# Mutating a minibinder against SecB

The target is the preprotein translocase subunit SecB from Flavobacteriaceae: MSKKFDPTKLKIIEFKIVKGEIEAPYEFDSTVIDNYETNMSFNSSFNIEKSIVKANMGFSIETASSSNQKEATAKFDFVYLFKVDNLEEIIGEENDDDMIYIKNLLTAIAAISFSTSRGVLLTRLQGTSMKDYILSVIDPGNLLDEWAESIELSE

The starting design is an 88-residue minibinder: SAEAFLEKLIEAIDGEIPDPDADDDWRFVSPYPPFYEEFSKSKNPEIREIAKEIKRAIFGREGKENNERMKALLERLLEIVRELRRRR

Computed backbone of the complex, before any changes:
Amino acid sequence: MSKKFDPTKLKIIEFKIVKGEIEAPYEFDSTVIDNYETNMSFNSSFNIEKSIVKANMGFSIETASSSNQKEATAKFDFVYLFKVDNLEEIIGEENDDDMIYIKNLLTAIAAISFSTSRGVLLTRLQGTSMKDYILSVIDPGNLLDEWAESIELSE
Amino acid sequence: SAEAFLEKLIEAIDGEIPDPDADDDWRFVSPYPPFYEEFSKSKNPEIREIAKEIKRAIFGREGKENNERMKALLERLLEIVRELRRRR
Repeated sequence: MSKKFDPTKLKIIEFKIVKGEIEAPYEFDSTVIDNYETNMSFNSSFNIEKSIVKANMGFSIETASSSNQKEATAKFDFVYLFKVDNLEEIIGEENDDDMIYIKNLLTAIAAISFSTSRGVLLTRLQGTSMKDYILSVIDPGNLLDEWAESIELSE
Repeated sequence: SAEAFLEKLIEAIDGEIPDPDADDDWRFVSPYPPFYEEFSKSKNPEIREIAKEIKRAIFGREGKENNERMKALLERLLEIVRELRRRR
């Protein structure tokens, strides 16, 4: 059986919002928001026996206003469970040095989770001071690489 | 920075150490491929050996001990990174 990522073998089987916080002063003026600052986190865990991947995606969002007002903030943690029918084959054996199949799987999972999170944030921020926030469009490959680019090792 | 990155990973893996009563066995793996590739190319042989051990922790058949092993390896790597930064 192929180790290659196969979309027909990947399903979202569960989604949960495990944290959802929005905080703003009552007098917060959303008309003077200049931009939003977003910090993202992504990590994953495997359950090899059940062929399930858990993806944890976190967002920390803060307004930046043209006035001196206290900024609004939001924090969300999302958990996705994916069934991956060929997970054990993608992981391979302990001596397997080729990590491209795992990277391709995690890139797809990150991309799906990020895109789905955009829609969830759109709906959850309605009726709040952050109602105009839209999670940016990004190259899904850059999610994993952006984290790796923060790594510097001095010799 | 590598230090800040490792600190975030160690925090994340604490949430993945399984409940002793749970049936499920979860292995912390992300963001392993870029992480492994960068560390496996290090000039520091201790860092290269830790990268090999991280790969074994992900692919081994042990469940809950794999996450504890992974955390210990990340903590050791953080100590090394802090030592290297102090020397520069």

The site spans a strand edge and the helices and loops around it. In the starting design, a binder loop runs along that edge, with Arg27, Val29 and Ser30 forming backbone hydrogen bonds to target Phe46 and Ser44. Binder Trp26 lies across the strand surface, near salt bridges from Asp24 and Glu16 to target Lys50 and Lys54. The binder's first two helices meet the target's C-terminal region around Trp147 and Ile151, and its third sets Phe59 against target Ile91, Glu94 and Ile102.

All structures and binding outcomes here come from computational prediction, and none has been measured in an assay. Each step is compared with the working design, the best one up to that point.

## 1. R27Q

Were the binder to take on R27Q, the predicted result would be essentially no change in binding. Gln27 keeps the backbone hydrogen bond to target Phe46 but gives up the arginine's contact with Ile48. Binder Arg61 meanwhile picks up Ile48 and forms polar links to target Glu88 and Gly92, which may compensate. The mutation is not kept.

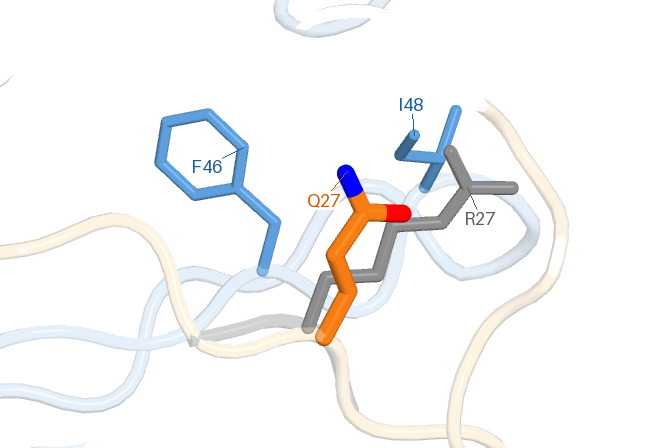
R27Q beside target Phe46 and Ile48, with the old side chain in gray, the new one in orange and target residues in blue. Here and below, any dashes link polar atoms that lie close in one sampled model; the description keeps to bonds found in a majority of the models.

## 2. S30A

In the computational screen, S30A is predicted to leave binding about the same. Like serine, Ala30 touches target Asn43 and hydrogen-bonds to Ser44 through its backbone, and it also rests against Phe42 and Ser44. The hydroxyl therefore appears dispensable for pairing with the strand. The working design retains serine.

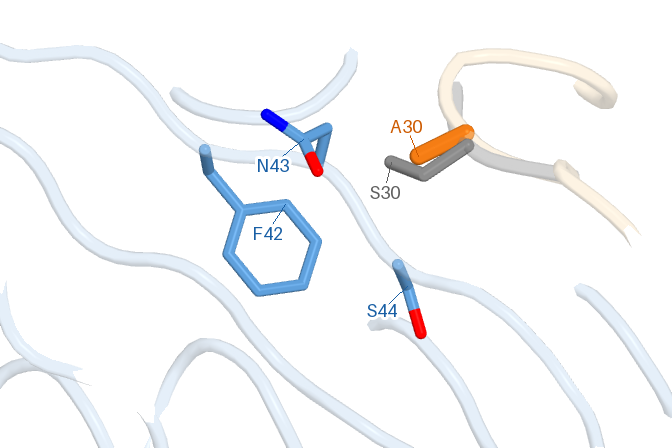
S30A with target Phe42, Asn43 and Ser44.

## 3. L9Q

Introducing L9Q into the binder increases its predicted affinity for the target. Leu9, in the first helix, has no lasting target contact, and glutamine only grazes Phe42, Asn43 and Trp147. Elsewhere, binder Leu84 gains a contact with target Glu155, while Tyr32 and Pro34 lose theirs with Met99 and Ala148. These shifts offer no clear explanation for the gain. L9Q enters the working design.

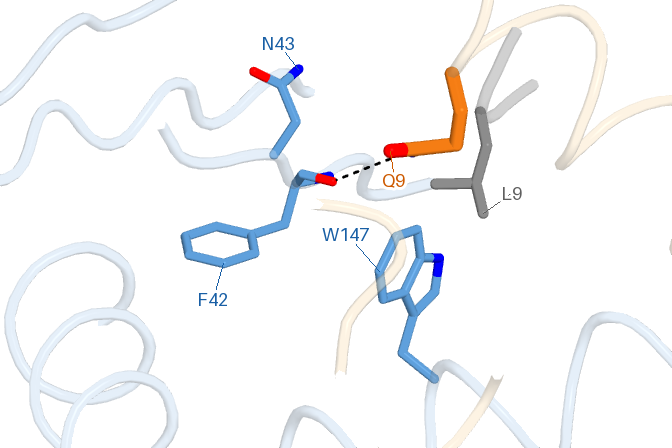
L9Q with target Phe42, Asn43 and Trp147.

## 4. D24E, R27L and R88F

After D24E, R27L and R88F, modelled affinity is improved. Glu24 preserves the loop's salt bridge to target Lys50 and adds a hydrogen bond to Asn47, plausibly through its longer reach. Leu27 maintains the backbone bond to Phe46, and binder Arg61 comes to rest on target Ile48. At the binder's C-terminus, Phe88 loses the arginine's faint contact with target Ser154 and Glu155. No single mutation can be credited, and all three are carried forward.

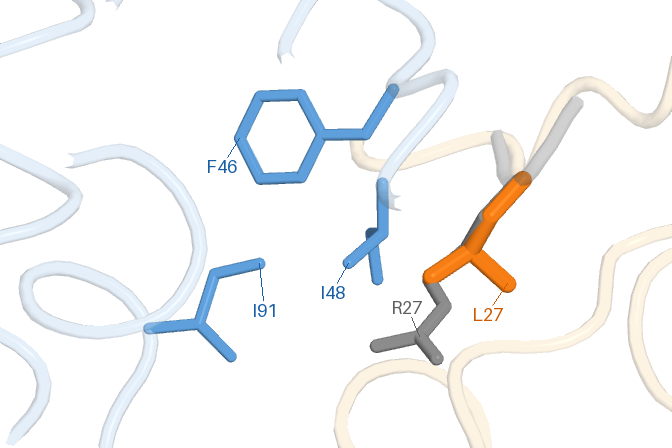
R27L with target Phe46, Ile48 and Ile91.

## 5. E24P, W26F and Y32F

With E24P, W26F and Y32F, the expected result is a loss of binding. Proline lacks the carboxylate that links binder position 24 to target Asn47 and Lys50, and both interactions disappear. Phe26 covers most of the strand surface that tryptophan does, but the smaller ring falls short of Leu81. Phe32 brushes target Met99, where tyrosine has no stable contact. The losses in the loop are a likely cause, though their shares cannot be separated. The set is discarded.

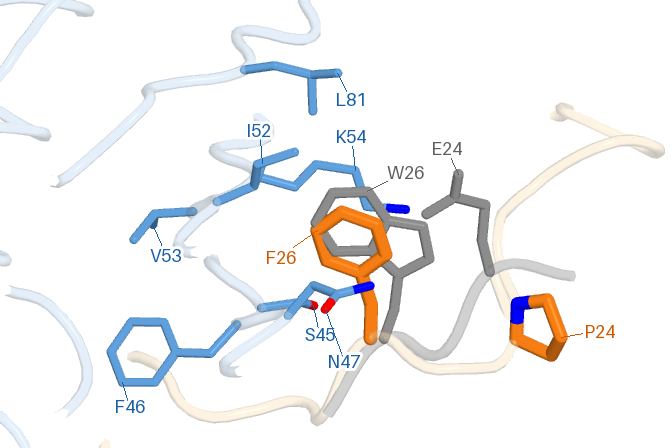
W26F and E24P with target Ser45, Phe46, Asn47, Ile52, Lys54 and Leu81.

## 6. R56D

The screen predicts that R56D weakens binding. Arg56, in the binder's third helix, only skims target Glu94, and aspartate makes no lasting contact. The neighbouring target loop is strongly acidic, so exchanging a positive charge for a negative one may be unfavorable even at a distance. Binder Glu24, Phe59 and Arg61 also lose contacts with target Asn47, Glu93 and Ile48, respectively. Arg56 stays.

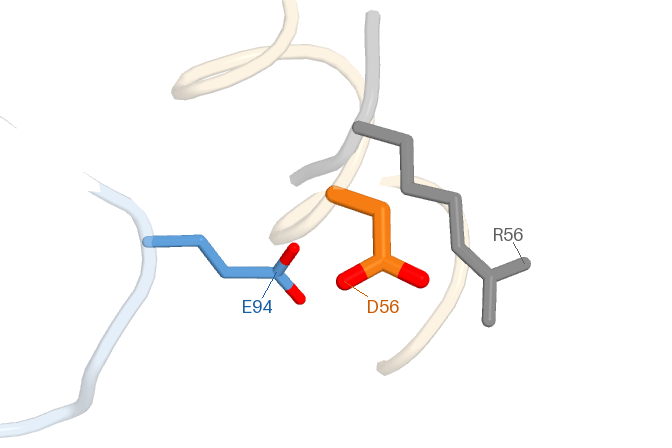
R56D with target Glu94.

## 7. F28L

Introducing F28L decreases the binder's computed affinity. Phe28 sits in the strand-pairing loop and leans on target Asn43. Leucine loses that contact and instead forms a backbone hydrogen bond with Phe46, which suggests that the loop sits differently. The flat aromatic ring may seat the loop better than a smaller, branched side chain can. The working design keeps Phe28.

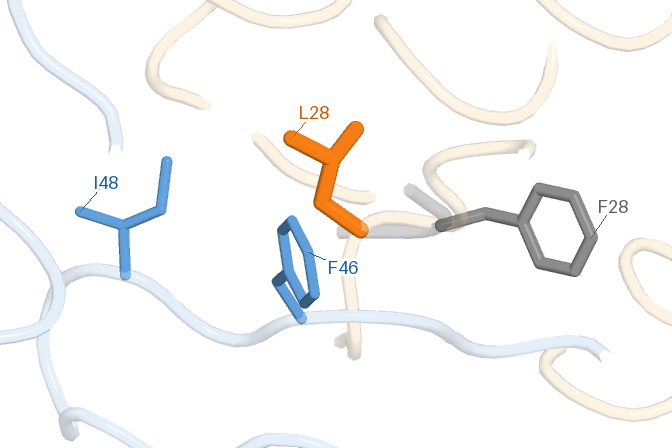
F28L with target Phe46 and Ile48, the earlier binder superimposed on the new pose.

## 8. A12E, E24P and W26F

Following A12E, E24P and W26F, predicted affinity is sharply reduced. The binder can no longer be placed reliably, so its new contacts are unknown. The two loop mutations recur from step 5, where a bound arrangement survives. This raises the possibility that a larger, charged residue fits poorly where binder Ala12 meets target Asn43, although A12E is not tested alone. None of the three is adopted.

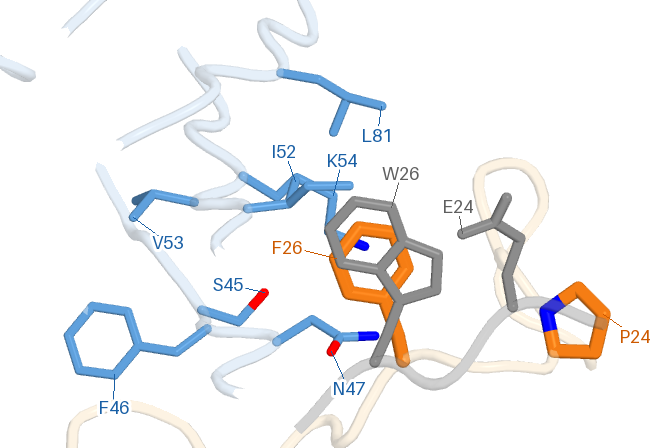
W26F and E24P with target Ser45, Phe46, Asn47, Ile52, Lys54 and Leu81.

## 9. S1I, L27I and K43E

Were the binder to acquire S1I, L27I and K43E, the modelled result would be a large loss of binding. Ile1, like serine, makes only glancing contact near target Ser150. Ile27 keeps the backbone bond to Phe46 and adds contact with Ile48. Binder Lys43 hydrogen-bonds through its backbone to target Glu155, whereas Glu43 loses that bond and brings a negative charge close to the same acidic residue. Repulsion is a plausible cause, but it is not isolated. The working design is unchanged.

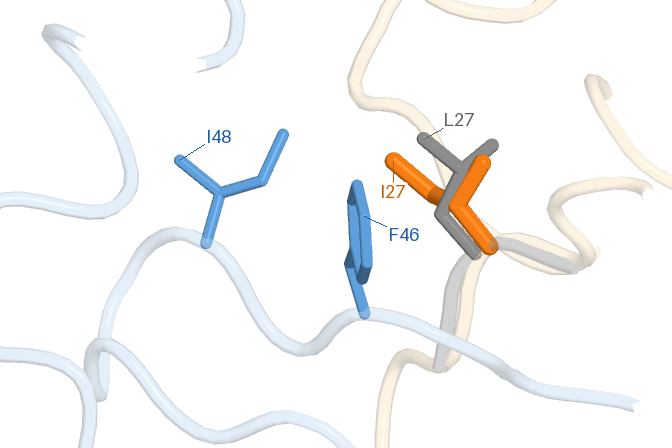
L27I with target Phe46 and Ile48.

## 10. F5P, V29N and F59E

In the screen, F5P, V29N and F59E together are predicted to weaken binding severely. No dependable model of the complex emerges. In the working design, Phe5 touches target Ile151, Val29 pairs with Ser44 and rests on Phe46, and Phe59 lies against Ile91, Glu93, Glu94, Met99 and Ile102. Proline could disrupt the first helix, asparagine offers Phe46 a polar partner, and glutamate brings charge to a hydrophobic patch with an acidic rim. Any of these could contribute, and all are dropped.

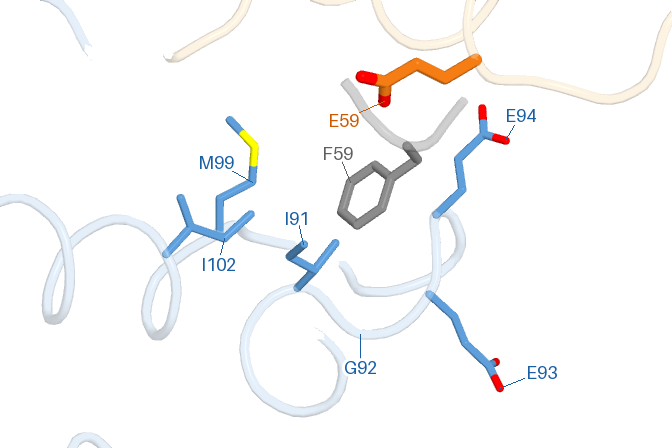
F59E with target Ile91, Glu93, Glu94, Met99 and Ile102, the variant superimposed on the earlier design's pose.

## 11. R61M

Introducing R61M lowers the binder's expected affinity. Arg61, in the loop after the third helix, lies against target Ile48, forms a salt bridge with Glu88 and hydrogen-bonds to the Gly92 backbone. Methionine sustains none of these interactions. The position appears to reward arginine's combination of an aliphatic stem and a charged, hydrogen-donating tip, and Arg61 is retained.

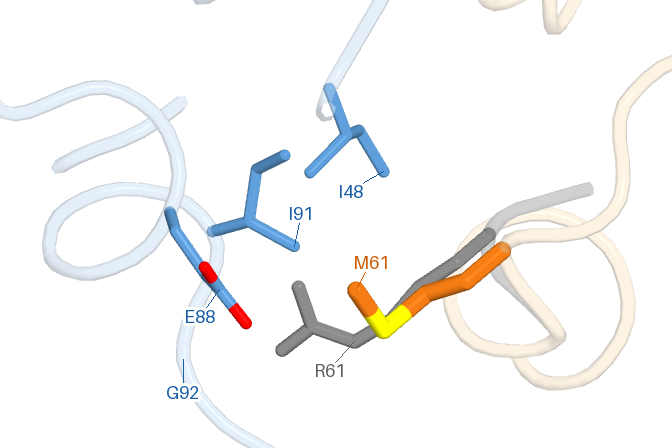
R61M with target Ile48, Glu88, Ile91 and Gly92.

## 12. W26F, Y32K and F59H

After W26F, Y32K and F59H, computed affinity is greatly reduced. The binder's placement becomes too uncertain for contacts to be assigned. Tyr32 has no stable target contact to lose, but Trp26 and Phe59 each cover a broad surface. Shrinking the first ring while making the second smaller and more polar may loosen two anchors at once. These mutations are set aside.

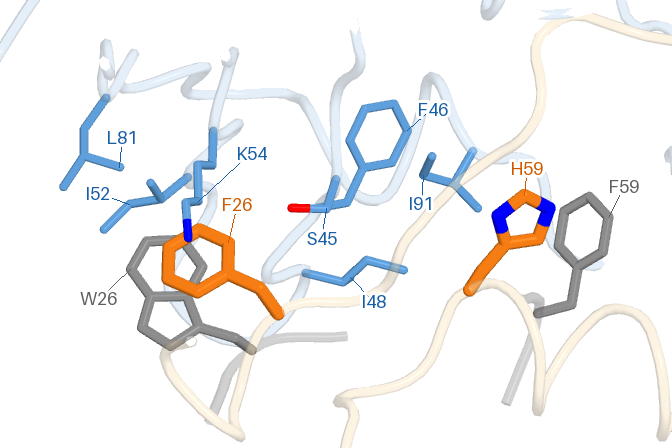
W26F and F59H with target Ser45, Phe46, Ile52, Lys54, Leu81 and Ile91.

## 13. A12Y, L27N and P34N

With A12Y, L27N and P34N, the predicted result is weaker binding. Tyr12 still meets target Asn43, Asn27 still bonds to the Phe46 backbone, and position 34 trades a light touch on Asp145 for one on Lys103. The clearer changes lie elsewhere, as binder Phe5, Phe35 and Phe39 lose contact with target Ile151, Ala148 and Leu153. Replacing Pro34 may unsettle the second helix, but the other mutations could also be responsible. The set is not kept.

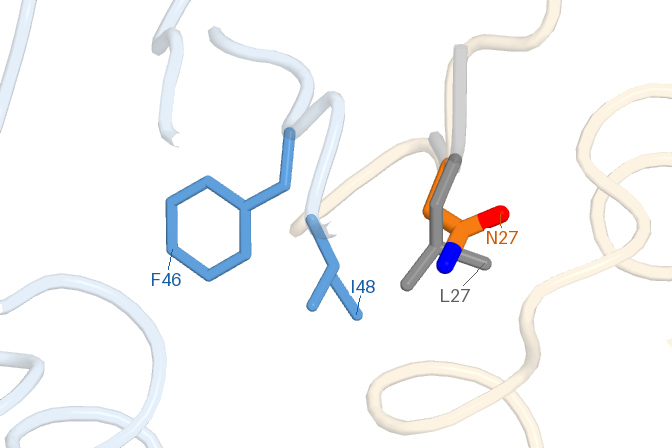
L27N with target Phe46 and Ile48.

## 14. F28Q, Y36F and F59L

The screen predicts that F28Q, Y36F and F59L strongly weaken binding. The model settles on no reliable bound arrangement. Binder Tyr36 has no lasting target contact beforehand, whereas Phe28 touches Asn43 and Phe59 covers the patch around Ile91 and Ile102. Losing both rings is a plausible explanation, consistent with step 7, though the effect of leucine at position 59 is not isolated. The working design stands.

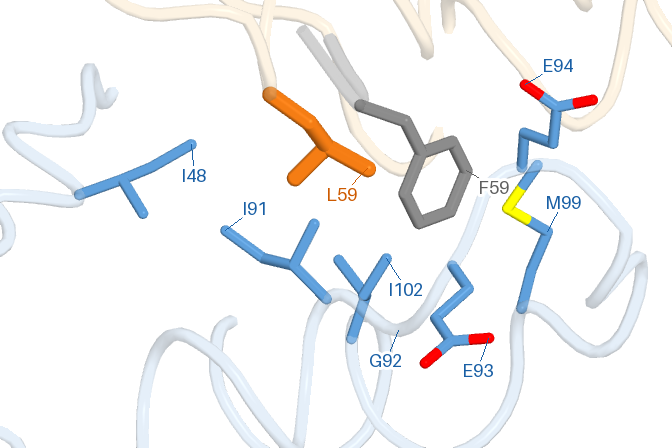
F59L with target Ile91, Glu93, Glu94, Met99 and Ile102.

## 15. F35L

Introducing F35L raises the binder's predicted affinity. Phe35, in the second helix, contacts target Ala148 and Ile151, while leucine sits against Trp147 instead. Binder Phe5 shifts from Ile151 to Trp147, and Pro34 also reaches that tryptophan. Target Met99 gains binder Ile58 as a partner and loses Lys55 and Phe59. The smaller side chain may let hydrophobic residues gather more closely around Trp147. F35L joins the working design.

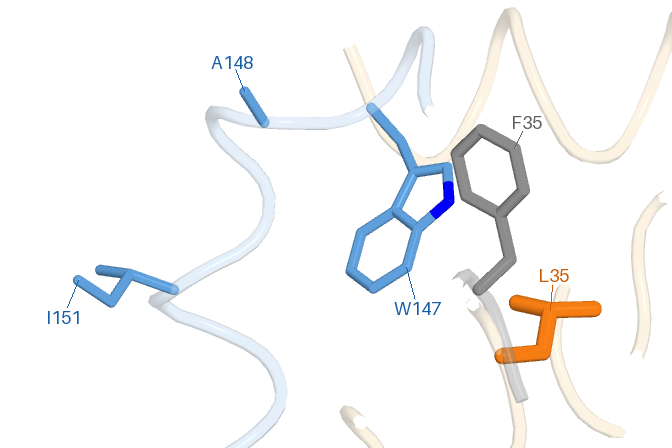
F35L with target Trp147, Ala148 and Ile151.

## 16. E38K, I58M and F88R

Following E38K, I58M and F88R, modelled affinity is improved. Lys38 keeps the glutamate's contact with target Trp147 and extends to Ala148. Met58, longer and more flexible than isoleucine, reaches target Ile102 as well as Met99. F88R restores the original arginine, which lightly touches target Glu152 and Leu153. The added positive charge may suit the target's acidic C-terminal region, but the individual contributions are unresolved. All three are kept.

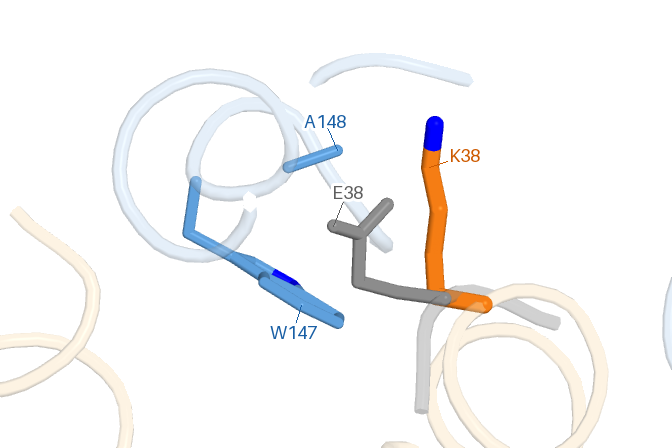
E38K with target Trp147 and Ala148.

## The final design

The best design overall is the product of step 16: SAEAFLEKQIEAIDGEIPDPDADEDWLFVSPYPPLYEKFSKSKNPEIREIAKEIKRAMFGREGKENNERMKALLERLLEIVRELRRRR

It differs from the start by L9Q, D24E, R27L, F35L, E38K and I58M. Its predicted binding is far better than that of the starting design, and its interface is modelled with confidence.

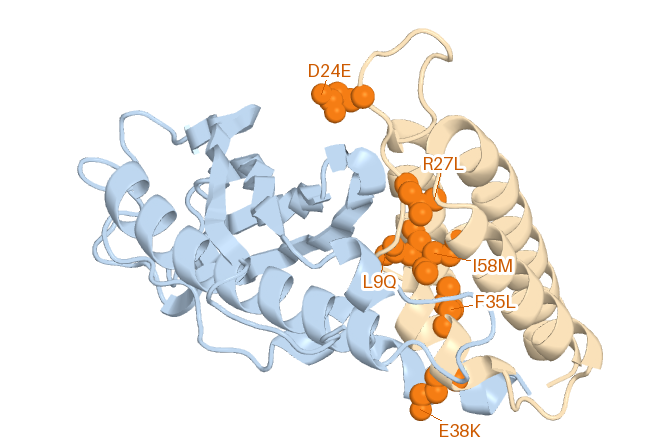
The final complex, with the target in pale blue, the binder in pale orange and side chains that differ from the start as orange spheres.

## What the predictions favor

Along the strand edge, the predictions favor backbone pairing from binder positions 27, 29 and 30 to target Phe46 and Ser44. The bond at 27 survives every side chain tried, and 30 accepts serine or alanine. Around this pairing, the preferred residues are aromatic Phe28, a broad Trp26 that reaches target Leu81, and an acidic residue at 24 facing Lys50. Support for the last two comes only from combined mutations.

Near target Trp147, the models favor a hydrophobic cluster of binder Phe5, Pro34 and Leu35, with leucine preferred to phenylalanine at 35. Glutamine is preferred to leucine at binder position 9, for unclear reasons. The patch formed by target Ile91, Met99 and Ile102 appears to suit hydrophobic Met58 and Phe59. Its acidic surroundings favor arginine at binder positions 56 and 61.

The predictions argue against removing the charged tip of Arg61, replacing Phe28 with leucine, or placing an acidic side chain at position 56, near target Glu94. They also caution against glutamate at binder position 43, beside target Glu155, and against replacing Trp26 or Phe59. Every variant with one of these last changes has weaker predicted binding, although each carries other mutations too.